Student: What is the target, and where is the binder meant to sit?

Tutor: It is a fibronectin type-III domain-containing protein from Marinilabiliaceae, possibly just one domain of it. The binder, a nanobody, is modelled against a site made of strands, adjoining loops and a short helical stretch. Every structure and outcome here reflects how a prediction model sees the interface, and none comes from an experiment.

Student: The target sequence is: MEKTKYWLMALVITVLLGCEKMEDNYEQYISHRIYSPKVMDLTAHIGYKTALLEWTNPAGDMAQKIEIVYDDVLIHSEELISSYQLTDLELKGYQVFVYTIDQHGNRSVPAQVYIFPSGEEE

The starting nanobody is: DVQLVESGGGLVQPGGSLRLSCAYSGSGFRLKFMDWYRQAPGKERELVAGIFVRSTNYADSTNYADSVKGRFTISRDSAKNTVYLQMNSLKPEDTAVYYCNAIFPDSEDAYMYWGQGTQVTVSS

In silico complex, binder last:
């Protein structure tokens, strides 16, 4: 899935040894060693200028931390949380990204959800 | 088409300094993270320092591995699409291939790009 995207990134012109096989090494390198496992089932529950994010964390011990990104906001958790409430949102669309971080600081492929908070108070 | 070009690696004596650069080009997508990783022989690749990129009116957010705090400084020149790693008080343990990494979370197909790496050797 994400591996196809990285083929385009591997168009590196090497002056010395003609490393035209970088794409194969690049894919193996990325797929085995540098990605934290991704969260699953990311959903959002919309409220008045809020969104409650929920997801399922990957099994195993590799993922250890969470980062949530939207616009210029970065939320970092030192714990492997499985939910987080966004607050004080503007009444507009946001693309929200959720990453896990492994013990070496590698980020996962992000899970994504689009949200549009409600403007109606309870 | 995104390209990352690292430079600034080399051989340096213990206690010396180097500045690594990572320039990127080619994407219409918005950059959100630029990070430096390193991989020493026989070891896993590890994060060294990172930048969370914010829009022009906000200061970027930076983070560092404990092993380099106080010695390394990451910075960004937005006009040049370049991220720097200033490495001071270098130790033999800092010997590694250093890789820059760029993350564009808005891309439908690709979110992460890597450079080819630049060798840093700290040795007498």
């Amino acid at each position: 899935m994400e591996k196809t995207k990285y083929w385009l990134m591997a168009l590196v012109i090497t002056v010395l040894l003609g490393c035209e096989k970088m794409e194969d090494n690049y894919e193996q390198y990325i797929s085995h060693r540098i990605y934290s496992p991704k969260v699953m089932d990311l959903t959002a529950h919309i409220g008045y200028k809020t969104a409650l994010l929920e997801w399922t964390n990957p099994a195993g011990d590799m993922a250890q931390k969470i980062e949530i990104v939207y616009d210029d906001v970065l939320i970092h958790s030192e714990e492997l949380i499985s939910s987080y409430q966004l607050t004080d949102l503007e009444l507009k669309g946001y693309q929200v990204f959720v990453y896990t971080i492994d013990q070496h600081g590698n980020r996962s492929v992000p899970a994504q959800v689009y949200i549009f908070p409600s403007g109606e108070e309870e | 088409d995104v390209q990352l070009v690292e430079s600034g690696g080399g051989l340096v004596q213990p206690g010396g300094s180097l500045r690594l650069s990572c320039a990127y080009s080619g994407s219409g997508f918005r950059l959100k993270f630029m990070d430096w990783y390193r991989q020493a022989p026989g070891k896993e690749r590890e994060l060294v320092a990172g930048i969370f990129v914010r829009s022009t009116n906000y200061a970027d957010s930076t983070n560092y591995a404990d092993s380099v705090k106080g010695r390394f400084t990451i910075s960004r020149d937005s006009a040049k699409n370049t991220v720097y790693l200033q490495m001071n008080s270098l130790k033999p343990e800092d010997t590694a291939v250093y890789y820059c990494n760029a993350i564009f979370p808005d891309s439908e197909d690709a979110y992460m790009y890597w450079g080819q790496g630049t060798q840093v050797t700290v040795s007498s």

Numbering runs sequentially along each chain, not by an antibody scheme. The first substitution in the binder is p.Phe52Ser, in CDR2, where the ring rests on target Val69, Asp72, Val73 and Leu74. What happens?

Tutor: Predicted affinity falls sharply, and the nanobody can no longer be placed reliably. A small, polar serine probably leaves this largely hydrophobic patch uncovered. The start remains the running best.

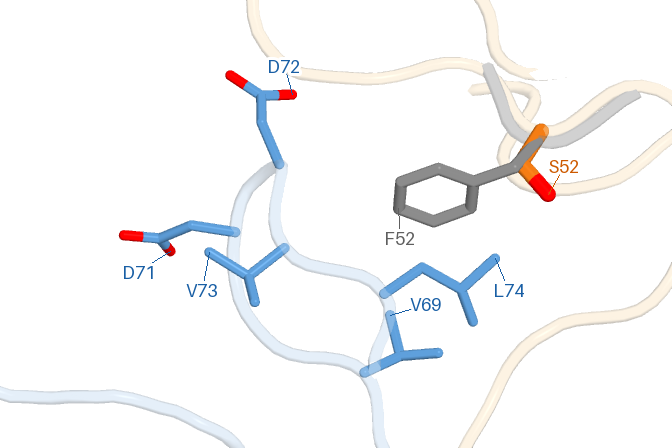
Binder p.Phe52Ser, laid onto the earlier pose, with the old side chain gray, the new one orange, and target Val69 and Asp71 to Leu74 blue. These views use one predicted model apiece and draw its polar contacts as dashes; only those that persist from model to model count as bonds in the text.

Student: The next design combines p.Asp35Asn in CDR1 with p.Glu108Ser and p.Asp109Asn in CDR3. Asp35 forms a salt bridge with target Arg107, while the other two have no stable partner.

Tutor: It is predicted to bind better and becomes the running best. Binder Asn35 holds target Arg107 by a hydrogen bond, the new CDR3 residues still make no lasting contact, and framework Arg45 leaves target Ile34. Shedding negative charge may suit a target with acidic residues at the site, but no single substitution can be credited.

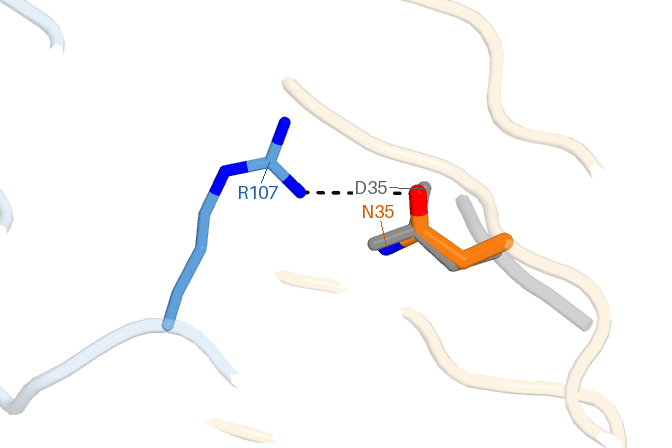
Binder p.Asp35Asn beside target Arg107.

Student: What about p.Phe52Asn, replacing the ring that lies across target Val69 and Asp72 to Leu74?

Tutor: The calculation strongly disfavors it and finds no dependable binding arrangement. An amide prefers water or hydrogen-bonding partners, which valine and leucine side chains cannot supply, so it is probably a poor match.

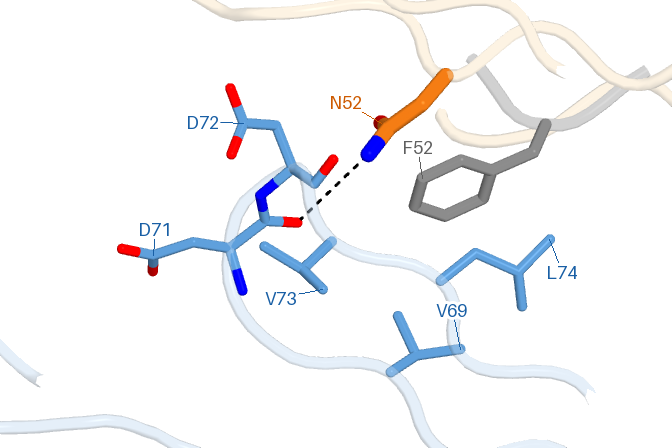
Binder p.Phe52Asn with target Val69 and Asp71 to Leu74.

Student: And p.Phe52Leu, against that same patch?

Tutor: This design is predicted to bind far worse, with its position on the target uncertain. Leucine is hydrophobic but smaller and branched, suggesting that the patch needs the reach or flat face of the ring as well.

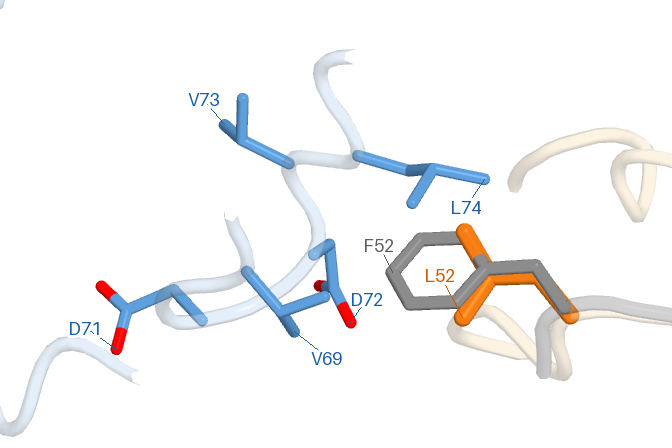
Binder p.Phe52Leu, laid onto the earlier pose, near target Val69 and Asp71 to Leu74.

Student: How does p.Phe52Trp fare on those target residues?

Tutor: Predicted affinity drops steeply, and no convincing complex emerges. Tryptophan is aromatic, but its larger ring system may be hard to accommodate. Phe52 stays.

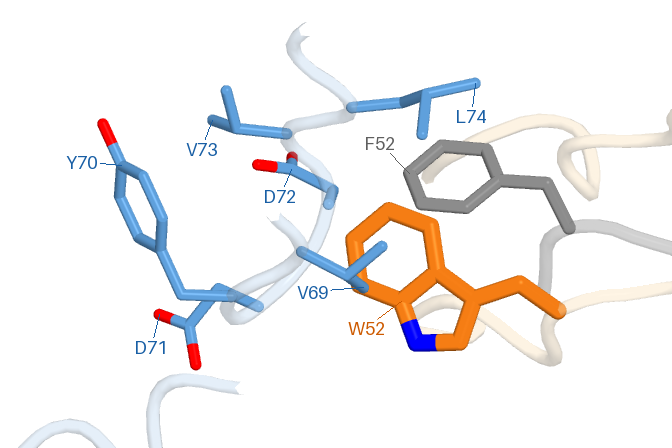
Binder p.Phe52Trp with target Val69 through Leu74.

Student: In CDR3, binder Tyr111 touches target Tyr35 and Val109. What does p.Tyr111Trp do?

Tutor: It is predicted to be harmless, with no clear gain, and is not carried forward. Tryptophan keeps target Val109 and trades Tyr35 for Pro110, while binder Arg54 loses a hydrogen bond to the backbone of target Asp72. These changes may roughly cancel.

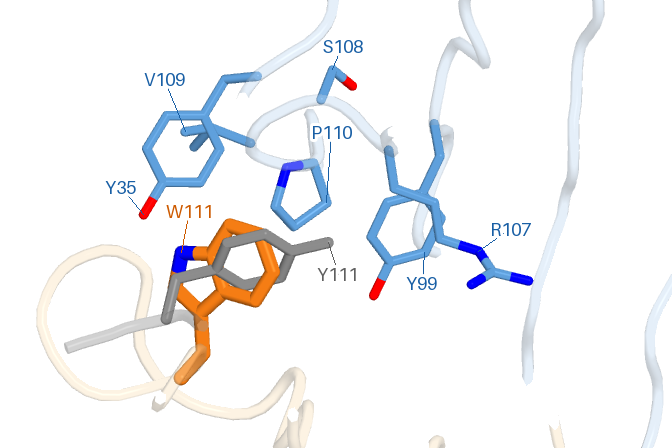
Binder p.Tyr111Trp among target Tyr35, Tyr99 and Arg107 to Pro110.

Student: Also in CDR3, Pro105 leans on target Phe97. What comes of p.Pro105Thr?

Tutor: Predicted affinity rises, making this the running best. Threonine still meets Phe97, but the nanobody shifts: the backbone of its Ser108 gains a hydrogen bond to target Gln112, and its Tyr111 leaves target Val109. Proline restricts the backbone, so replacing it may let the loop settle more comfortably.

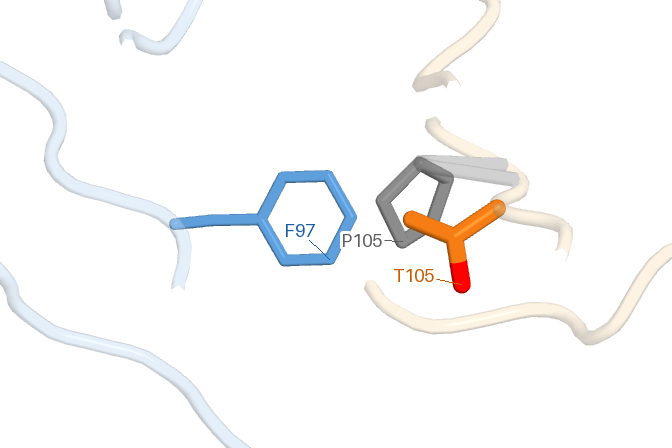
Binder p.Pro105Thr at target Phe97, with the old binder laid onto the new pose.

Student: Next is p.Phe52Tyr, adding a hydroxyl to the ring that covers target Val69 and Asp72 to Leu74.

Tutor: That is predicted to be very harmful, and the model cannot settle on a placement. The hydroxyl may crowd the patch or be buried without a partner, though there are no trustworthy contacts to check this against. The running best is unchanged.

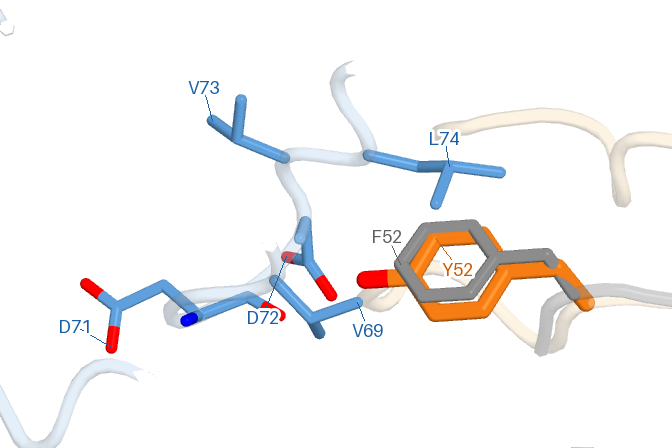
Binder p.Phe52Tyr, laid onto the earlier pose, beside target Val69 and Asp71 to Leu74.

Student: What of p.Tyr58Ser with p.Ser108Arg? Tyr58, in CDR2, lies against target Asp72, and binder Ser108 has that backbone bond to target Gln112.

Tutor: The pair is favored by the calculation, and both are kept. The nanobody shifts, its Ser58 makes no persistent contact, and the backbone of its Arg108 bonds to target Gln95 instead. Binder Lys32 also picks up a salt bridge with target Asp72, as it has in the starting design. Extra room or added positive charge could help, but the two effects cannot be separated.

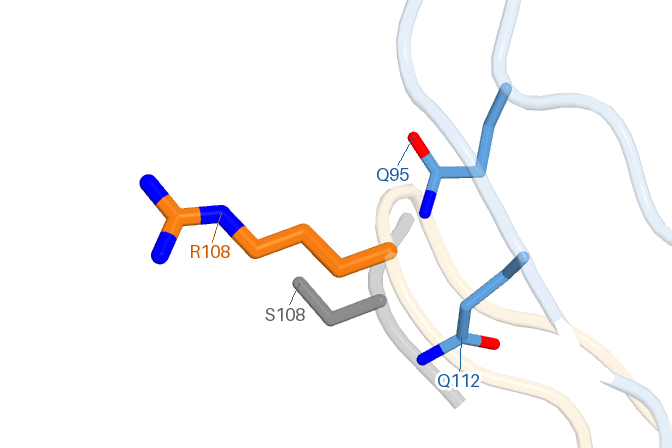
Binder p.Ser108Arg with target Gln95 and Gln112.

Student: Then come p.Phe52Asn, p.Arg108Glu and p.Asn109Lys together. Phe52 sits on the target's Val69 patch, Arg108 bonds through its backbone to target Gln95, and Asn109 now hydrogen-bonds to target Gln112.

Tutor: Predicted binding is far worse, with no reliable pose, so none is retained. Since p.Phe52Asn is strongly disfavored alone, it could account for the loss, and little can be learned about the two charge changes.

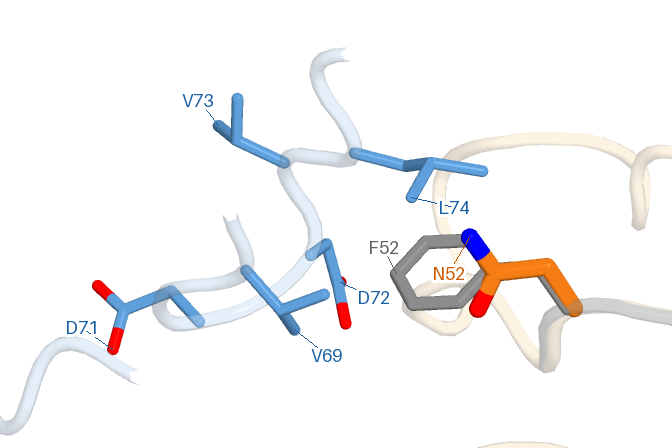
Binder p.Phe52Asn, laid onto the earlier pose, facing target Val69 and Asp71 to Leu74.

Student: Lys32, in CDR1, has its salt bridge with target Asp72 and a hydrogen bond to the backbone of target Asp71. What follows from p.Lys32Leu?

Tutor: The substitution is predicted to be helpful and joins the running best. Leucine nestles against target Val69, and binder Arg30 takes over the salt bridge with Asp72. Binder Thr105 and Ala110 lose touch with target Phe97 and Pro110, respectively. The gain plausibly comes from covering more hydrophobic surface while a neighbor preserves the charge pairing.

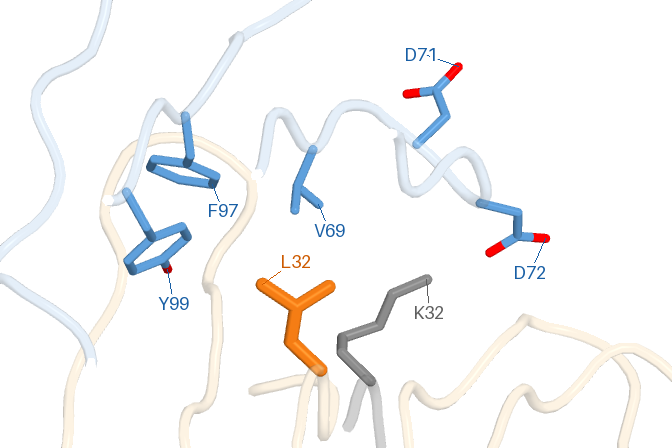
Binder p.Lys32Leu among target Val69, Asp71, Asp72, Phe97 and Tyr99.

Student: Another design has p.Phe33Leu, p.Asn35Asp and p.Phe52Tyr. Phe33, in CDR1, contacts target Val69, Leu74, Tyr99 and Arg107. Binder Asn35 bonds to that arginine, and Phe52 occupies its usual patch.

Tutor: It is heavily disfavored by the calculation, yields no credible docking and is set aside. Tyrosine at binder position 52 may be enough to explain that. Losing the Phe33 ring could add to the damage, but this design cannot show it.

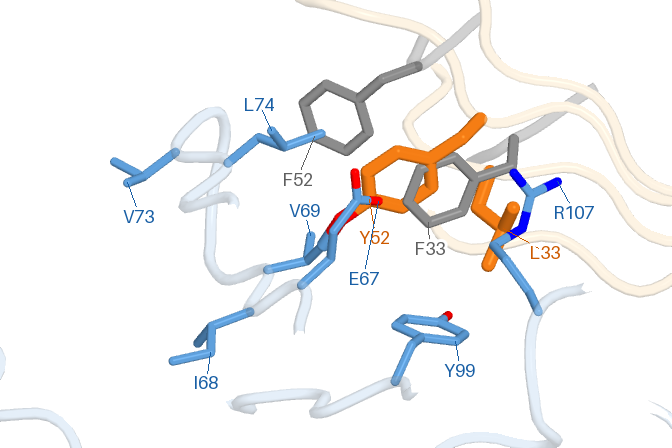
Binder p.Phe52Tyr and p.Phe33Leu near target Val69, Val73, Leu74, Tyr99 and Arg107.

Student: What about p.Leu32Met, p.Asn35Asp and p.Phe52Trp? Beforehand, Leu32 touches target Val69, Asn35 bonds to target Arg107, and Phe52 covers target Val69 and Asp72 to Leu74.

Tutor: Predicted affinity falls a long way, so the running best stands. In a shifted pose, Met32 reaches target Phe97, Asp35 forms a salt bridge with target Arg107, and Trp52 touches the same residues as phenylalanine. Binder Tyr37, Glu44 and Thr56 gain contacts, but Arg30 and Arg54 lose their salt bridge and hydrogen bond to target Asp72. The bulkier ring may disturb the fit there, although the contacts alone do not explain so large a fall.

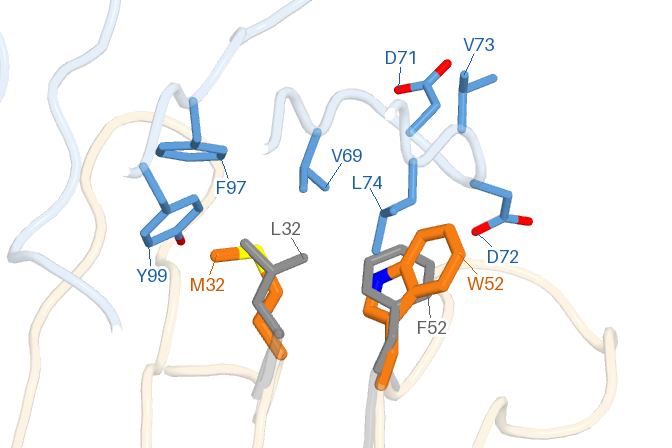
Binder p.Phe52Trp and p.Leu32Met with target Val69, Asp71 to Leu74, Phe97 and Tyr99.

Student: And p.Asn35Asp with p.Phe52Ile, again changing the partners of target Arg107 and the Val69 patch?

Tutor: This design is predicted to bind much worse, its placement is unresolved, and neither substitution is kept. Branched isoleucine is the likelier cause, given the result with leucine and the fact that Asp35 pairs with target Arg107 in the starting design. Neither is isolated here, however.

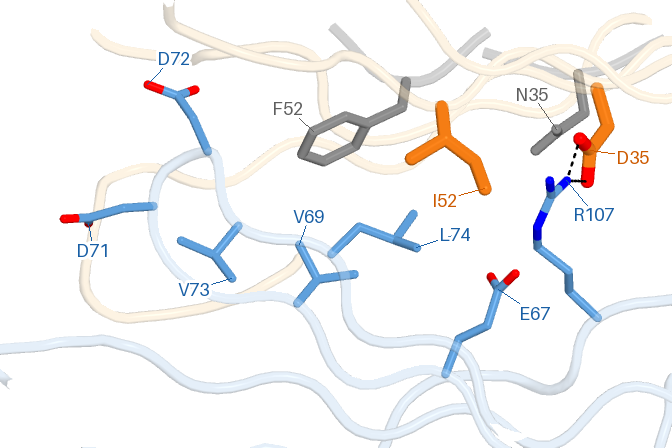
Binder p.Phe52Ile and p.Asn35Asp near target Glu67, Val69, Asp71 to Leu74 and Arg107.

Student: How do p.Ser55Arg, p.Ser107Arg and p.Arg108Gln do together? Ser55, in CDR2, hydrogen-bonds to target Asp72 through both backbone and side chain. In CDR3, Ser107 only grazes target Gln95, to which the Arg108 backbone bonds.

Tutor: Predicted affinity is essentially unchanged, and the running best stays. Binder Arg55 keeps the backbone bond and rests against Asp72, while the binder's new Arg107 still just brushes Gln95. The Gln108 backbone bonds to target Gln95 and Gln112. Backbone bonds can survive a change of side chain, which may explain the tolerance.

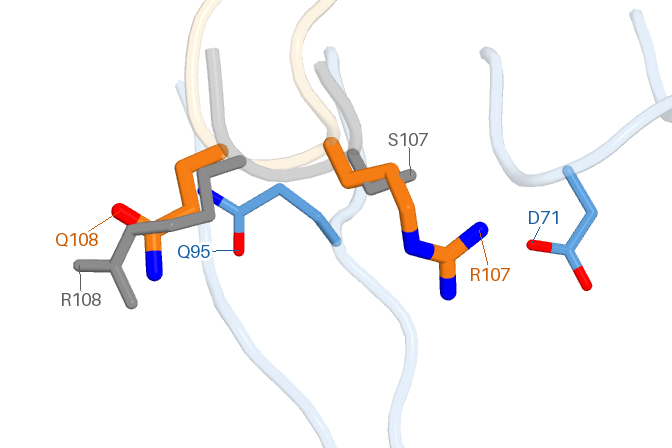
Binder p.Arg108Gln and p.Ser107Arg with target Asp71 and Gln95.

Student: Which design is best overall?

Tutor: The one completed by p.Lys32Leu, which also carries p.Asp35Asn, p.Tyr58Ser, p.Pro105Thr, p.Glu108Arg and p.Asp109Asn relative to the start. It is predicted to bind far better than the starting nanobody, with a confidently modelled interface.

Its sequence is: DVQLVESGGGLVQPGGSLRLSCAYSGSGFRLLFMNWYRQAPGKERELVAGIFVRSTNSADSTNYADSVKGRFTISRDSAKNTVYLQMNSLKPEDTAVYYCNAIFTDSRNAYMYWGQGTQVTVSS

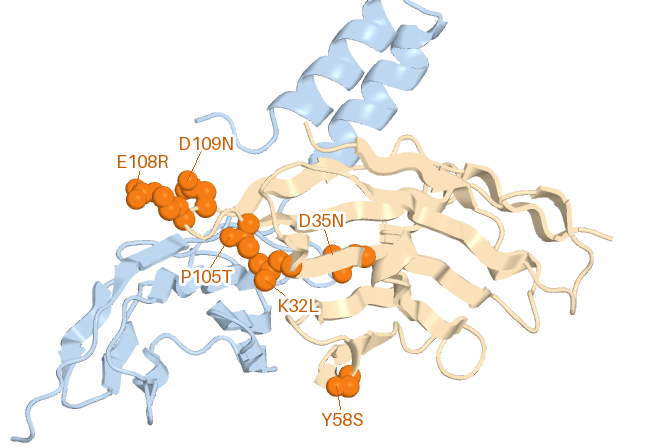
The whole final complex, with the target pale blue, the binder pale orange, and side chains that differ from the start as orange spheres.

Student: So what does this target want from a binder?

Tutor: The predictions favor hydrophobic cover around target Val69 and Leu74, supplied by binder Leu32, Phe33 and Phe52. Polar partners surround it: binder Arg30, Arg54 and Ser55 engage target Asp72, and binder Asn35 meets target Arg107. Framework Tyr37, Glu44 and Leu47 hold the target loop from His104 to Asn106, and framework Arg45 and Tyr99 meet target His32, though no substitution tests these framework positions.

In CDR3, the calculation prefers threonine to proline at 105, tolerates tryptophan at 111, and favors designs without acidic side chains at 108 and 109, where the evidence comes only from combined substitutions. Above all, it argues against replacing binder Phe52: every design with a polar, aliphatic or larger aromatic residue there is predicted to bind far worse.